The target is a DUF6036 domain-containing protein from Thermoleophilia, and the sequence used may be a single domain of it. The site is a largely hydrophobic surface formed by helices and strands, bordered by loops.

Target sequence: MTPQAEDPDARRPPDVERIFATLAAHDVDYVVVGGLAVQTHGHMRTTFDIDIYPRPTPDNLGRLADALRALEARALNPGSEEIDISAAMLPRATLWQFDSRDGAIDVLHDAPGAPPYEELRAGALVIQLGGLEIAIAGRDDLISMKRAGARPVDLDDLAVLTEPPPPDN

Starting design, a 64-residue minibinder: RTIKDDSKAALTAILKDKVANPENYLSKEDIEYIEEAAERLLKKDPDLAFKFILEYNAIMFLQQ

Predicted structure:
Amino acid sequence: MTPQAEDPDARRPPDVERIFATLAAHDVDYVVVGGLAVQTHGHMRTTFDIDIYPRPTPDNLGRLADALRALEARALNPGSEEIDISAAMLPRATLWQFDSRDGAIDVLHDAPGAPPYEELRAGALVIQLGGLEIAIAGRDDLISMKRAGARPVDLDDLAVLTEPPPPDN
Amino acid sequence: RTIKDDSKAALTAILKDKVANPENYLSKEDIEYIEEAAERLLKKDPDLAFKFILEYNAIMFLQQ
């Protein structure tokens, strides 16, 4: 029996696997970028949201919109709190920040330093997660995107991503 | 070139212990070990390493 504790700061961690499962259930084509992709290339700075770069076709963005609605997503961008999520809405910003029942999701479009989607996807590392295939942006594409950014975390990621690998022994 | 099979098993055991005992705070030494072990595992079994990275991020979320 728990004590009479009130914990207004109680938080549950993001359920990133469930986000991936929902995207797969809606046949969304995307590549994971940002902090989680950097971790997958060996830089273990923690990240709590998921950054995705979807194929920018109207059909795929429509499927993404459906997936985001299934996740009960809400855009956090100023002035967008009650916007219906749609294929037409997603290309109107280079970055949409969503809160969802399973965690924060950032959706990128035409991001600086990113190659065309088909090149991003072709260079991606594919990871198997519980029967799902997850495409993770390749190292060179991550470097290009981080150079076009300029935030302090981007500079830290660049240092690690461009560091020569250690000797095998 | 002696990479031990038990480094994968050791990382699995540490993360399972943290899931079972969430009140136990990860020390700086534990964090460094987990991060180094995940980096090594990425070279050997990137699928499993990715799953550990997701678990690690969730643990660190609760610890912040």

Every structure and outcome described here comes from computation, not from measurement.

The binder's third helix makes most of the contacts. Its F50 and L54 sit among target side chains including L36 and L129, while its F61 lies against the loop around target P13. The second helix covers target M44 and T40. Each candidate is made from, and compared with, the working design, meaning the best so far.

The first candidate, D47Y/L54D, is predicted to diminish binding severely. In the third helix, binder D47 hydrogen-bonds to the backbone of target Q128, and binder L54 packs against target V16, L36 and L129. With both replaced, the binder cannot be placed reliably on the target. Putting a charge into a hydrophobic patch is a likely cause, although the two mutations are not separated. The starting design stays.

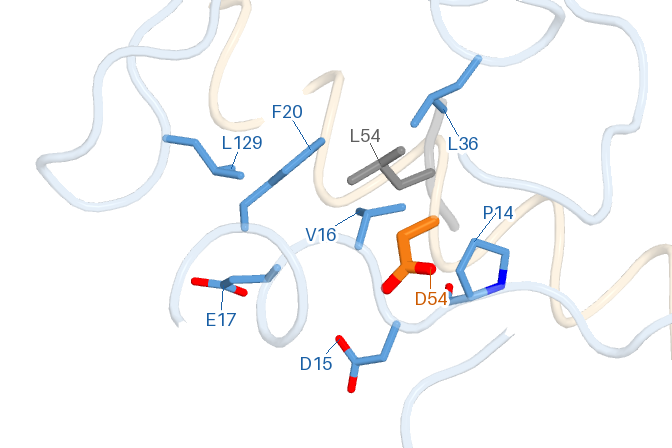
L54D near target V16, L36 and L129, with the old side chain in gray, the new one in orange and target residues in blue. These views use one predicted model apiece and draw its polar contacts as dashes; the description keeps to bonds found in a majority of the models.

E39M/K51G leaves predicted binding about where it was. Methionine at binder position 39, in the second helix, keeps the contact with target M44 and adds G42. Glycine at 51 gives up a salt bridge to target E17 and most of the packing on L129. Either the salt bridge matters little or the two changes offset each other. Neither is kept.

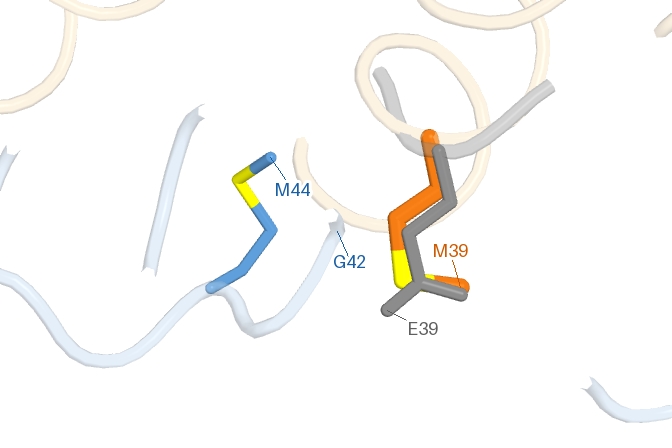
E39M beside target G42 and M44.

A38L comes out ahead in the prediction and becomes the working design. This second-helix position touches target M44 both before and after. Leucine probably covers the methionine's flexible, nonpolar side chain more fully than alanine can.

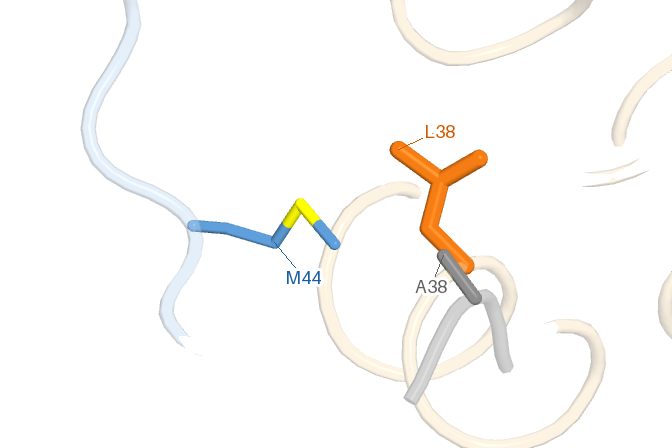
A38L beside target M44.

With E39D/D47Y, the prediction falls far behind, and the pair is dropped. The shorter aspartate at binder 39 only grazes target G42 and M44. Tyrosine at 47 lies against target Q128 and L129 but loses the backbone hydrogen bond. D47Y is now common to two large setbacks, which casts suspicion on it without isolating it.

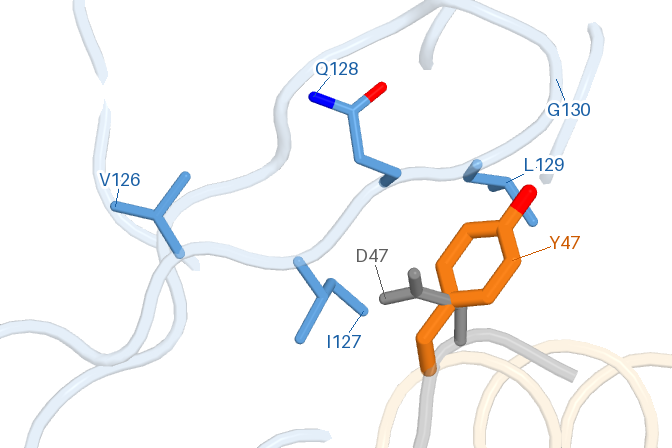
D47Y along the target strand carrying I127, Q128 and L129.

L38F/F61L is predicted to diminish binding sharply and is set aside. Phenylalanine at binder 38 still meets target M44, but the neighborhood rearranges: binder E39 and I53 lose M44, I53 picks up target T40, and Y56 moves from target T46 to M44. Near the end of the third helix, leucine at 61 retains target P14 and F48 but loses R12 and P13. Crowding at 38 and thinner coverage at 61 could each contribute.

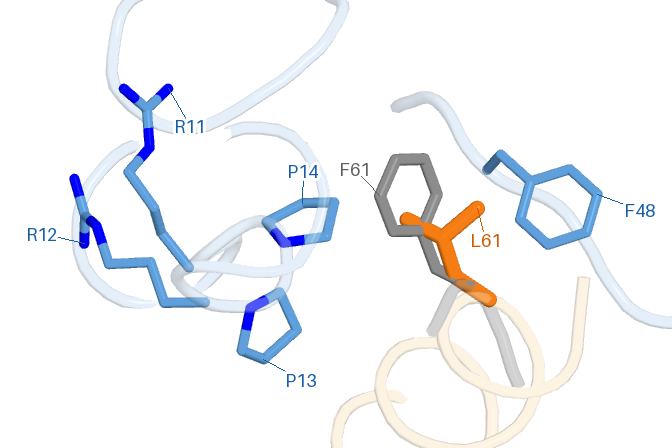
F61L beside target R12, P13, P14 and F48.

M60F/L62D also comes out far behind in the prediction, so the working design stands. Phenylalanine at binder 60 keeps target T46 and adds F48, whereas aspartate at 62 all but loses the contact leucine made with target P13. A carboxylate is a poor partner for a proline ring, which may explain the result, though the bulkier residue at 60 cannot be cleared.

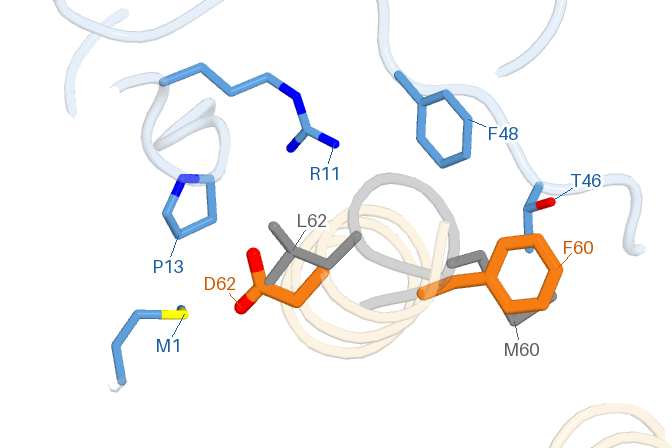
M60F and L62D near target P13, T46 and F48.

The candidate D5N/L26T is predicted to boost binding, and both mutations join A38L in the working design. The two positions lie in binder loops and have no steady contact with the target before or after. The contacts do not explain this gain.

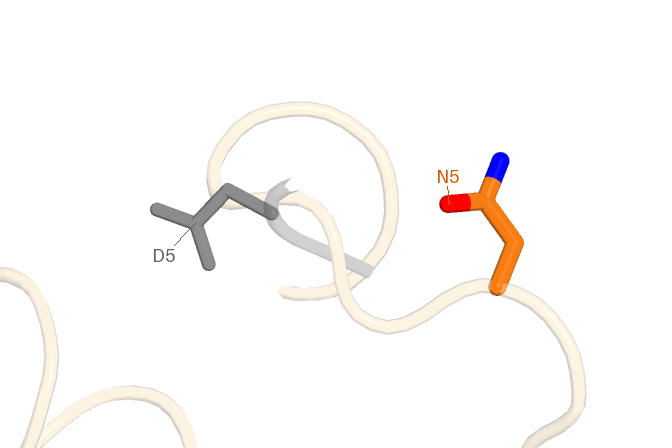
D5N, with the old binder laid onto the new pose and no target residue close enough to be drawn.

N57M comes out behind in the prediction and is not adopted. In the starting design, this third-helix asparagine hydrogen-bonds to target Q39 and the backbone of target T47. Methionine touches target V16, T47, F48 and D49 but offers no equivalent bonds, and binder Y56 loses its contact with target T46. Broader packing apparently does not make up for a well-placed polar group.

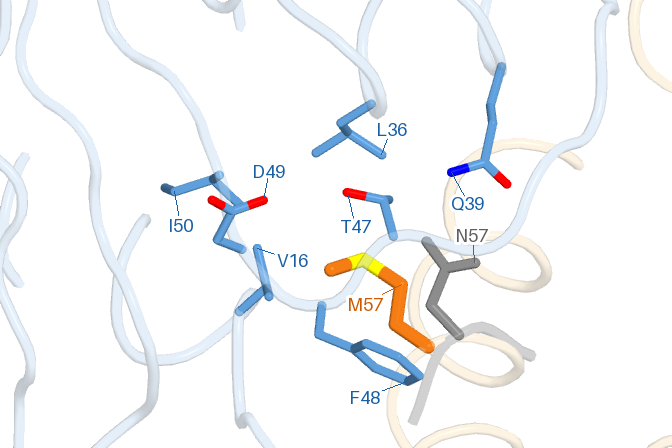
N57M among target V16, Q39, T47, F48 and D49.

F61W makes no appreciable difference to predicted binding. Tryptophan covers the same target residues as the working design's phenylalanine: R11, R12, P13, P14 and F48. The loop seems to have room for a larger ring without rewarding it, and F61 remains.

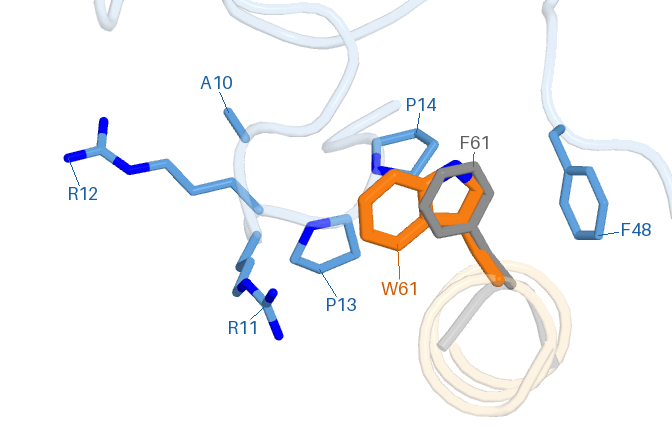
F61W against target R11, R12, P13, P14 and F48.

E39T/P46A comes out level in the prediction and is not carried forward. Threonine at binder 39 trades packing on target M44 for a light touch on G42 and M44. At binder 46, in the third helix, alanine only brushes target I127, as proline did. This suggests that neither the acid at 39 nor its contact with M44 is essential.

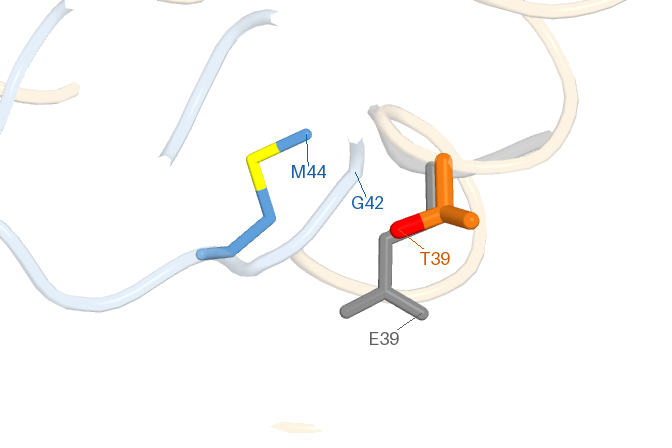
E39T near target G42 and M44.

E35Q is predicted to diminish binding greatly, and the glutamate stays. Glutamine at this second-helix position still packs on target M44, while binder E39 loses its own contact there. That loss is a weak explanation, since the previous candidate tolerated much the same thing. The mutation preserves size and removes a negative charge, so the charge may matter, although no salt bridge is seen.

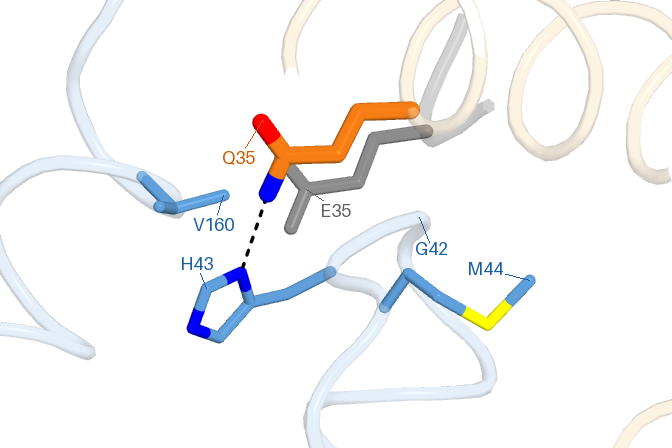
E35Q near target G42, H43 and M44, with the old binder laid onto the new pose.

For E35M/D47G, the prediction again lands far behind, and both are discarded. Methionine at binder 35 keeps the contact with target M44 but has no charge. Glycine at 47 loses the hydrogen bond to the target's Q128 backbone and scarcely reaches I127 or Q128. Each position has featured in an earlier setback, and this pair cannot show how much each contributes.

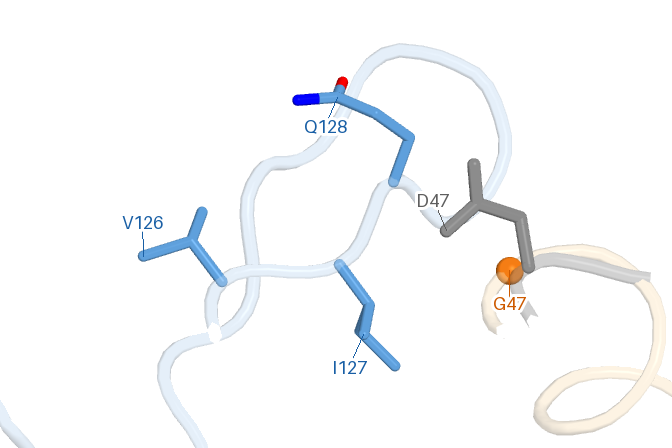
D47G beside target V126, I127 and Q128.

K18F/P46I is predicted to boost binding, and the working design takes on both. Binder position 18, in the first helix, has no steady target contact with either side chain. At 46, where proline only brushed target I127, isoleucine packs against target T40, L125 and I127. Extending the hydrophobic contact is an appealing explanation, but K18F could also contribute through the binder's own structure.

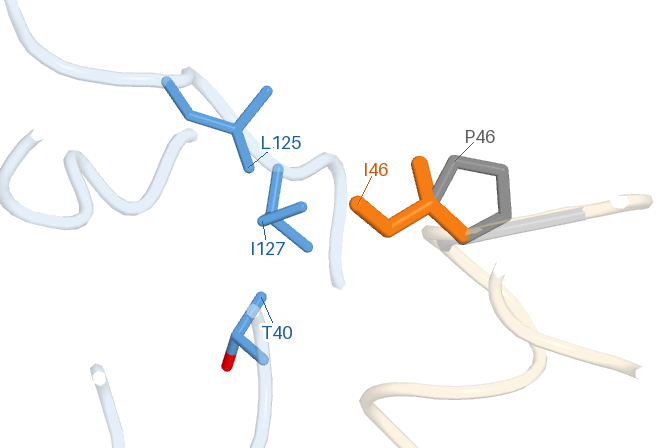
P46I against target T40, L125 and I127.

Y56K/L62Y comes out behind in the prediction and is left out. Lysine at binder 56 replaces the ring's packing on target T46 with a hydrogen bond. Tyrosine at 62 leaves target P13 and only grazes M1. Elsewhere, binder N57 regains a hydrogen bond to the backbone of target T47, and L54 loses a contact with target E17. The added hydrogen bonds appear not to repay the lost packing.

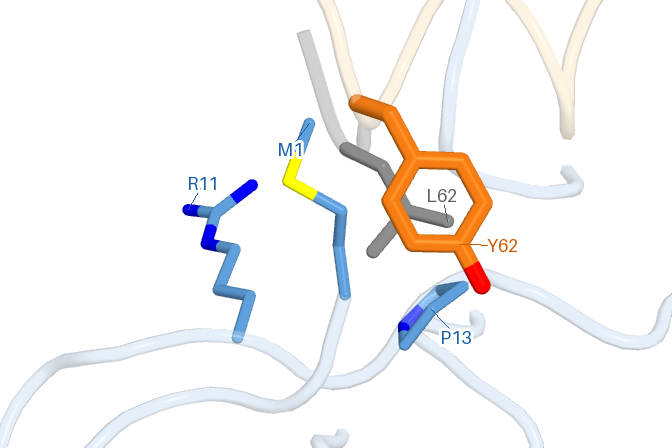
L62Y near target M1, R11 and P13.

I46T leaves predicted binding essentially unchanged, so isoleucine stays. Threonine keeps target I127 but loses T40 and L125, and binder L54 again loses target E17. These contacts therefore seem dispensable, which weakens the case that isoleucine's extra reach drove the gain from K18F/P46I. A beta-branched side chain on I127 may be enough, or K18F may deserve the credit.

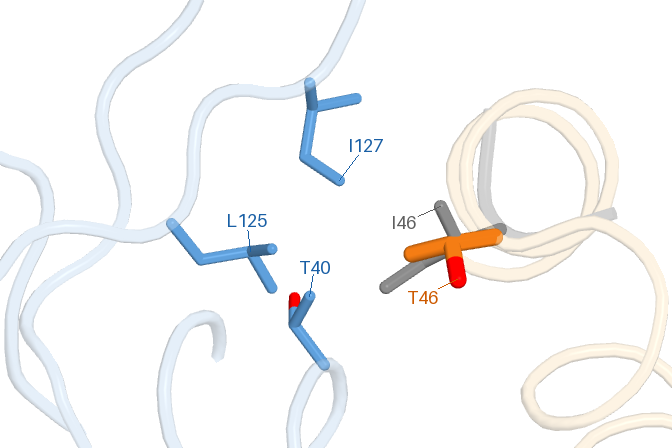
I46T near target T40, L125 and I127.

The pair Y56L/L62W is predicted to diminish binding and is not retained. Leucine at binder 56 has no steady target contact, while tryptophan at 62 stays on target P13. Binder L42 gains target M44, and the shifts at N57 and L54 seen with Y56K/L62Y recur. Both candidates remove the tyrosine's packing on target T46, a plausible shared cause, but both also put a bulky ring at 62.

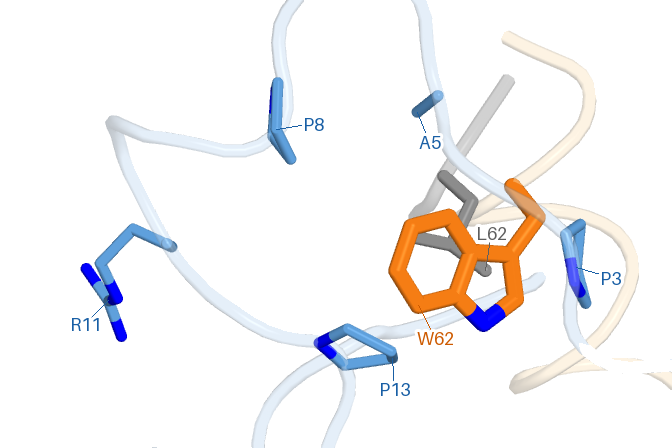
L62W near target P8, R11 and P13.

With F61Y, the prediction holds about even, and phenylalanine is kept. Tyrosine covers the same target loop and F48, and adds a hydrogen bond to R11 involving the backbone, while binder L54 loses target E17. All three aromatics fare alike at 61, suggesting that the ring matters more than its polar additions.

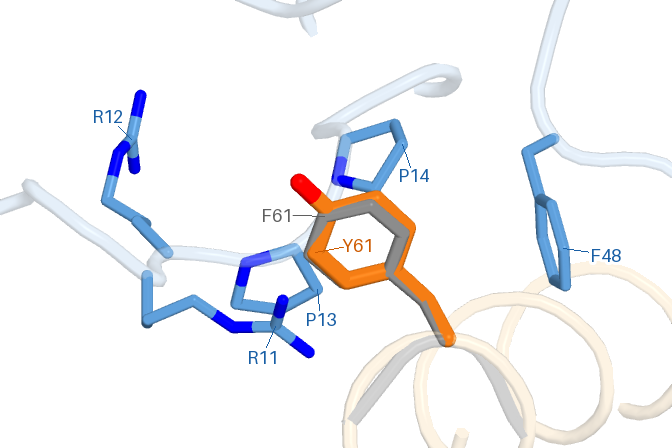
F61Y against target R11, R12, P13, P14 and F48.

E39I/L62I neither boosts nor diminishes predicted binding noticeably, and the working design is unchanged. The isoleucines preserve the contacts with target M44 and P13 respectively, and only binder L54's contact with target E17 drops away. Both positions appear to accept a medium-sized aliphatic side chain.

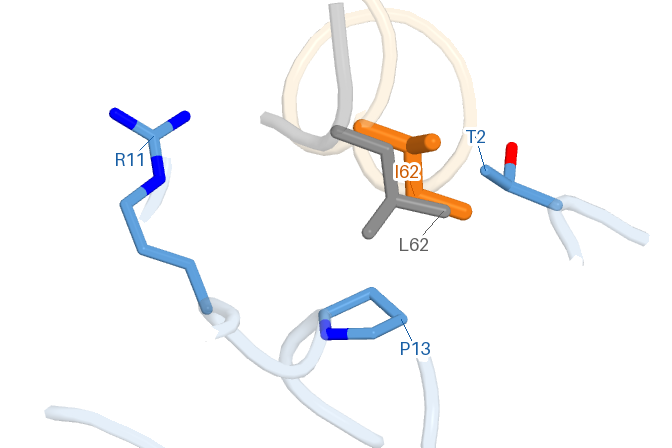
L62I near target T2, R11 and P13.

The best design overall carries D5N/K18F/L26T/A38L/P46I. It comes out far ahead of the starting design in the prediction, with a confidently modelled interface.

Final design: RTIKNDSKAALTAILKDFVANPENYTSKEDIEYIEEALERLLKKDIDLAFKFILEYNAIMFLQQ

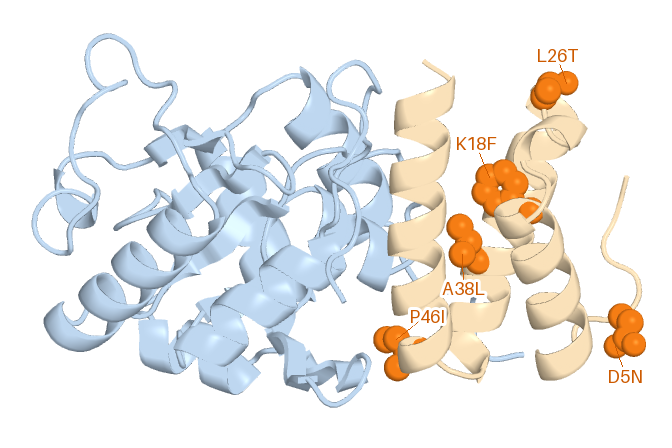
The whole final complex, with the target in pale blue, the binder in pale orange and the side chains that differ from the start as orange spheres.

For this target, the predictions favor a helix that sets hydrophobic side chains into the patch around target V16, F20, L36, I127 and L129. Binder F50 and L54 do this, though F50 is never varied. They favor keeping polar anchors alongside: binder N57 toward target Q39 and, less certainly, D47 toward the target's Q128 backbone. Over target M44, leucine is preferred to alanine at binder 38, and glutamate to glutamine at 35. The target's proline-rich loop suits an aromatic at binder 61 and leucine or isoleucine at 62, while tyrosine at 56 appears worth keeping against target T46.

Binder position 39 is fairly permissive, 46 accepts isoleucine or threonine, and the K51 salt bridge may be optional. The clearest changes to avoid are E35Q and N57M, each tested alone. On the weaker evidence of paired mutations, the predictions also disfavor aspartate at 54 or 62, replacing D47 or Y56, and combining a ring at 38 with the loss of the ring at 61.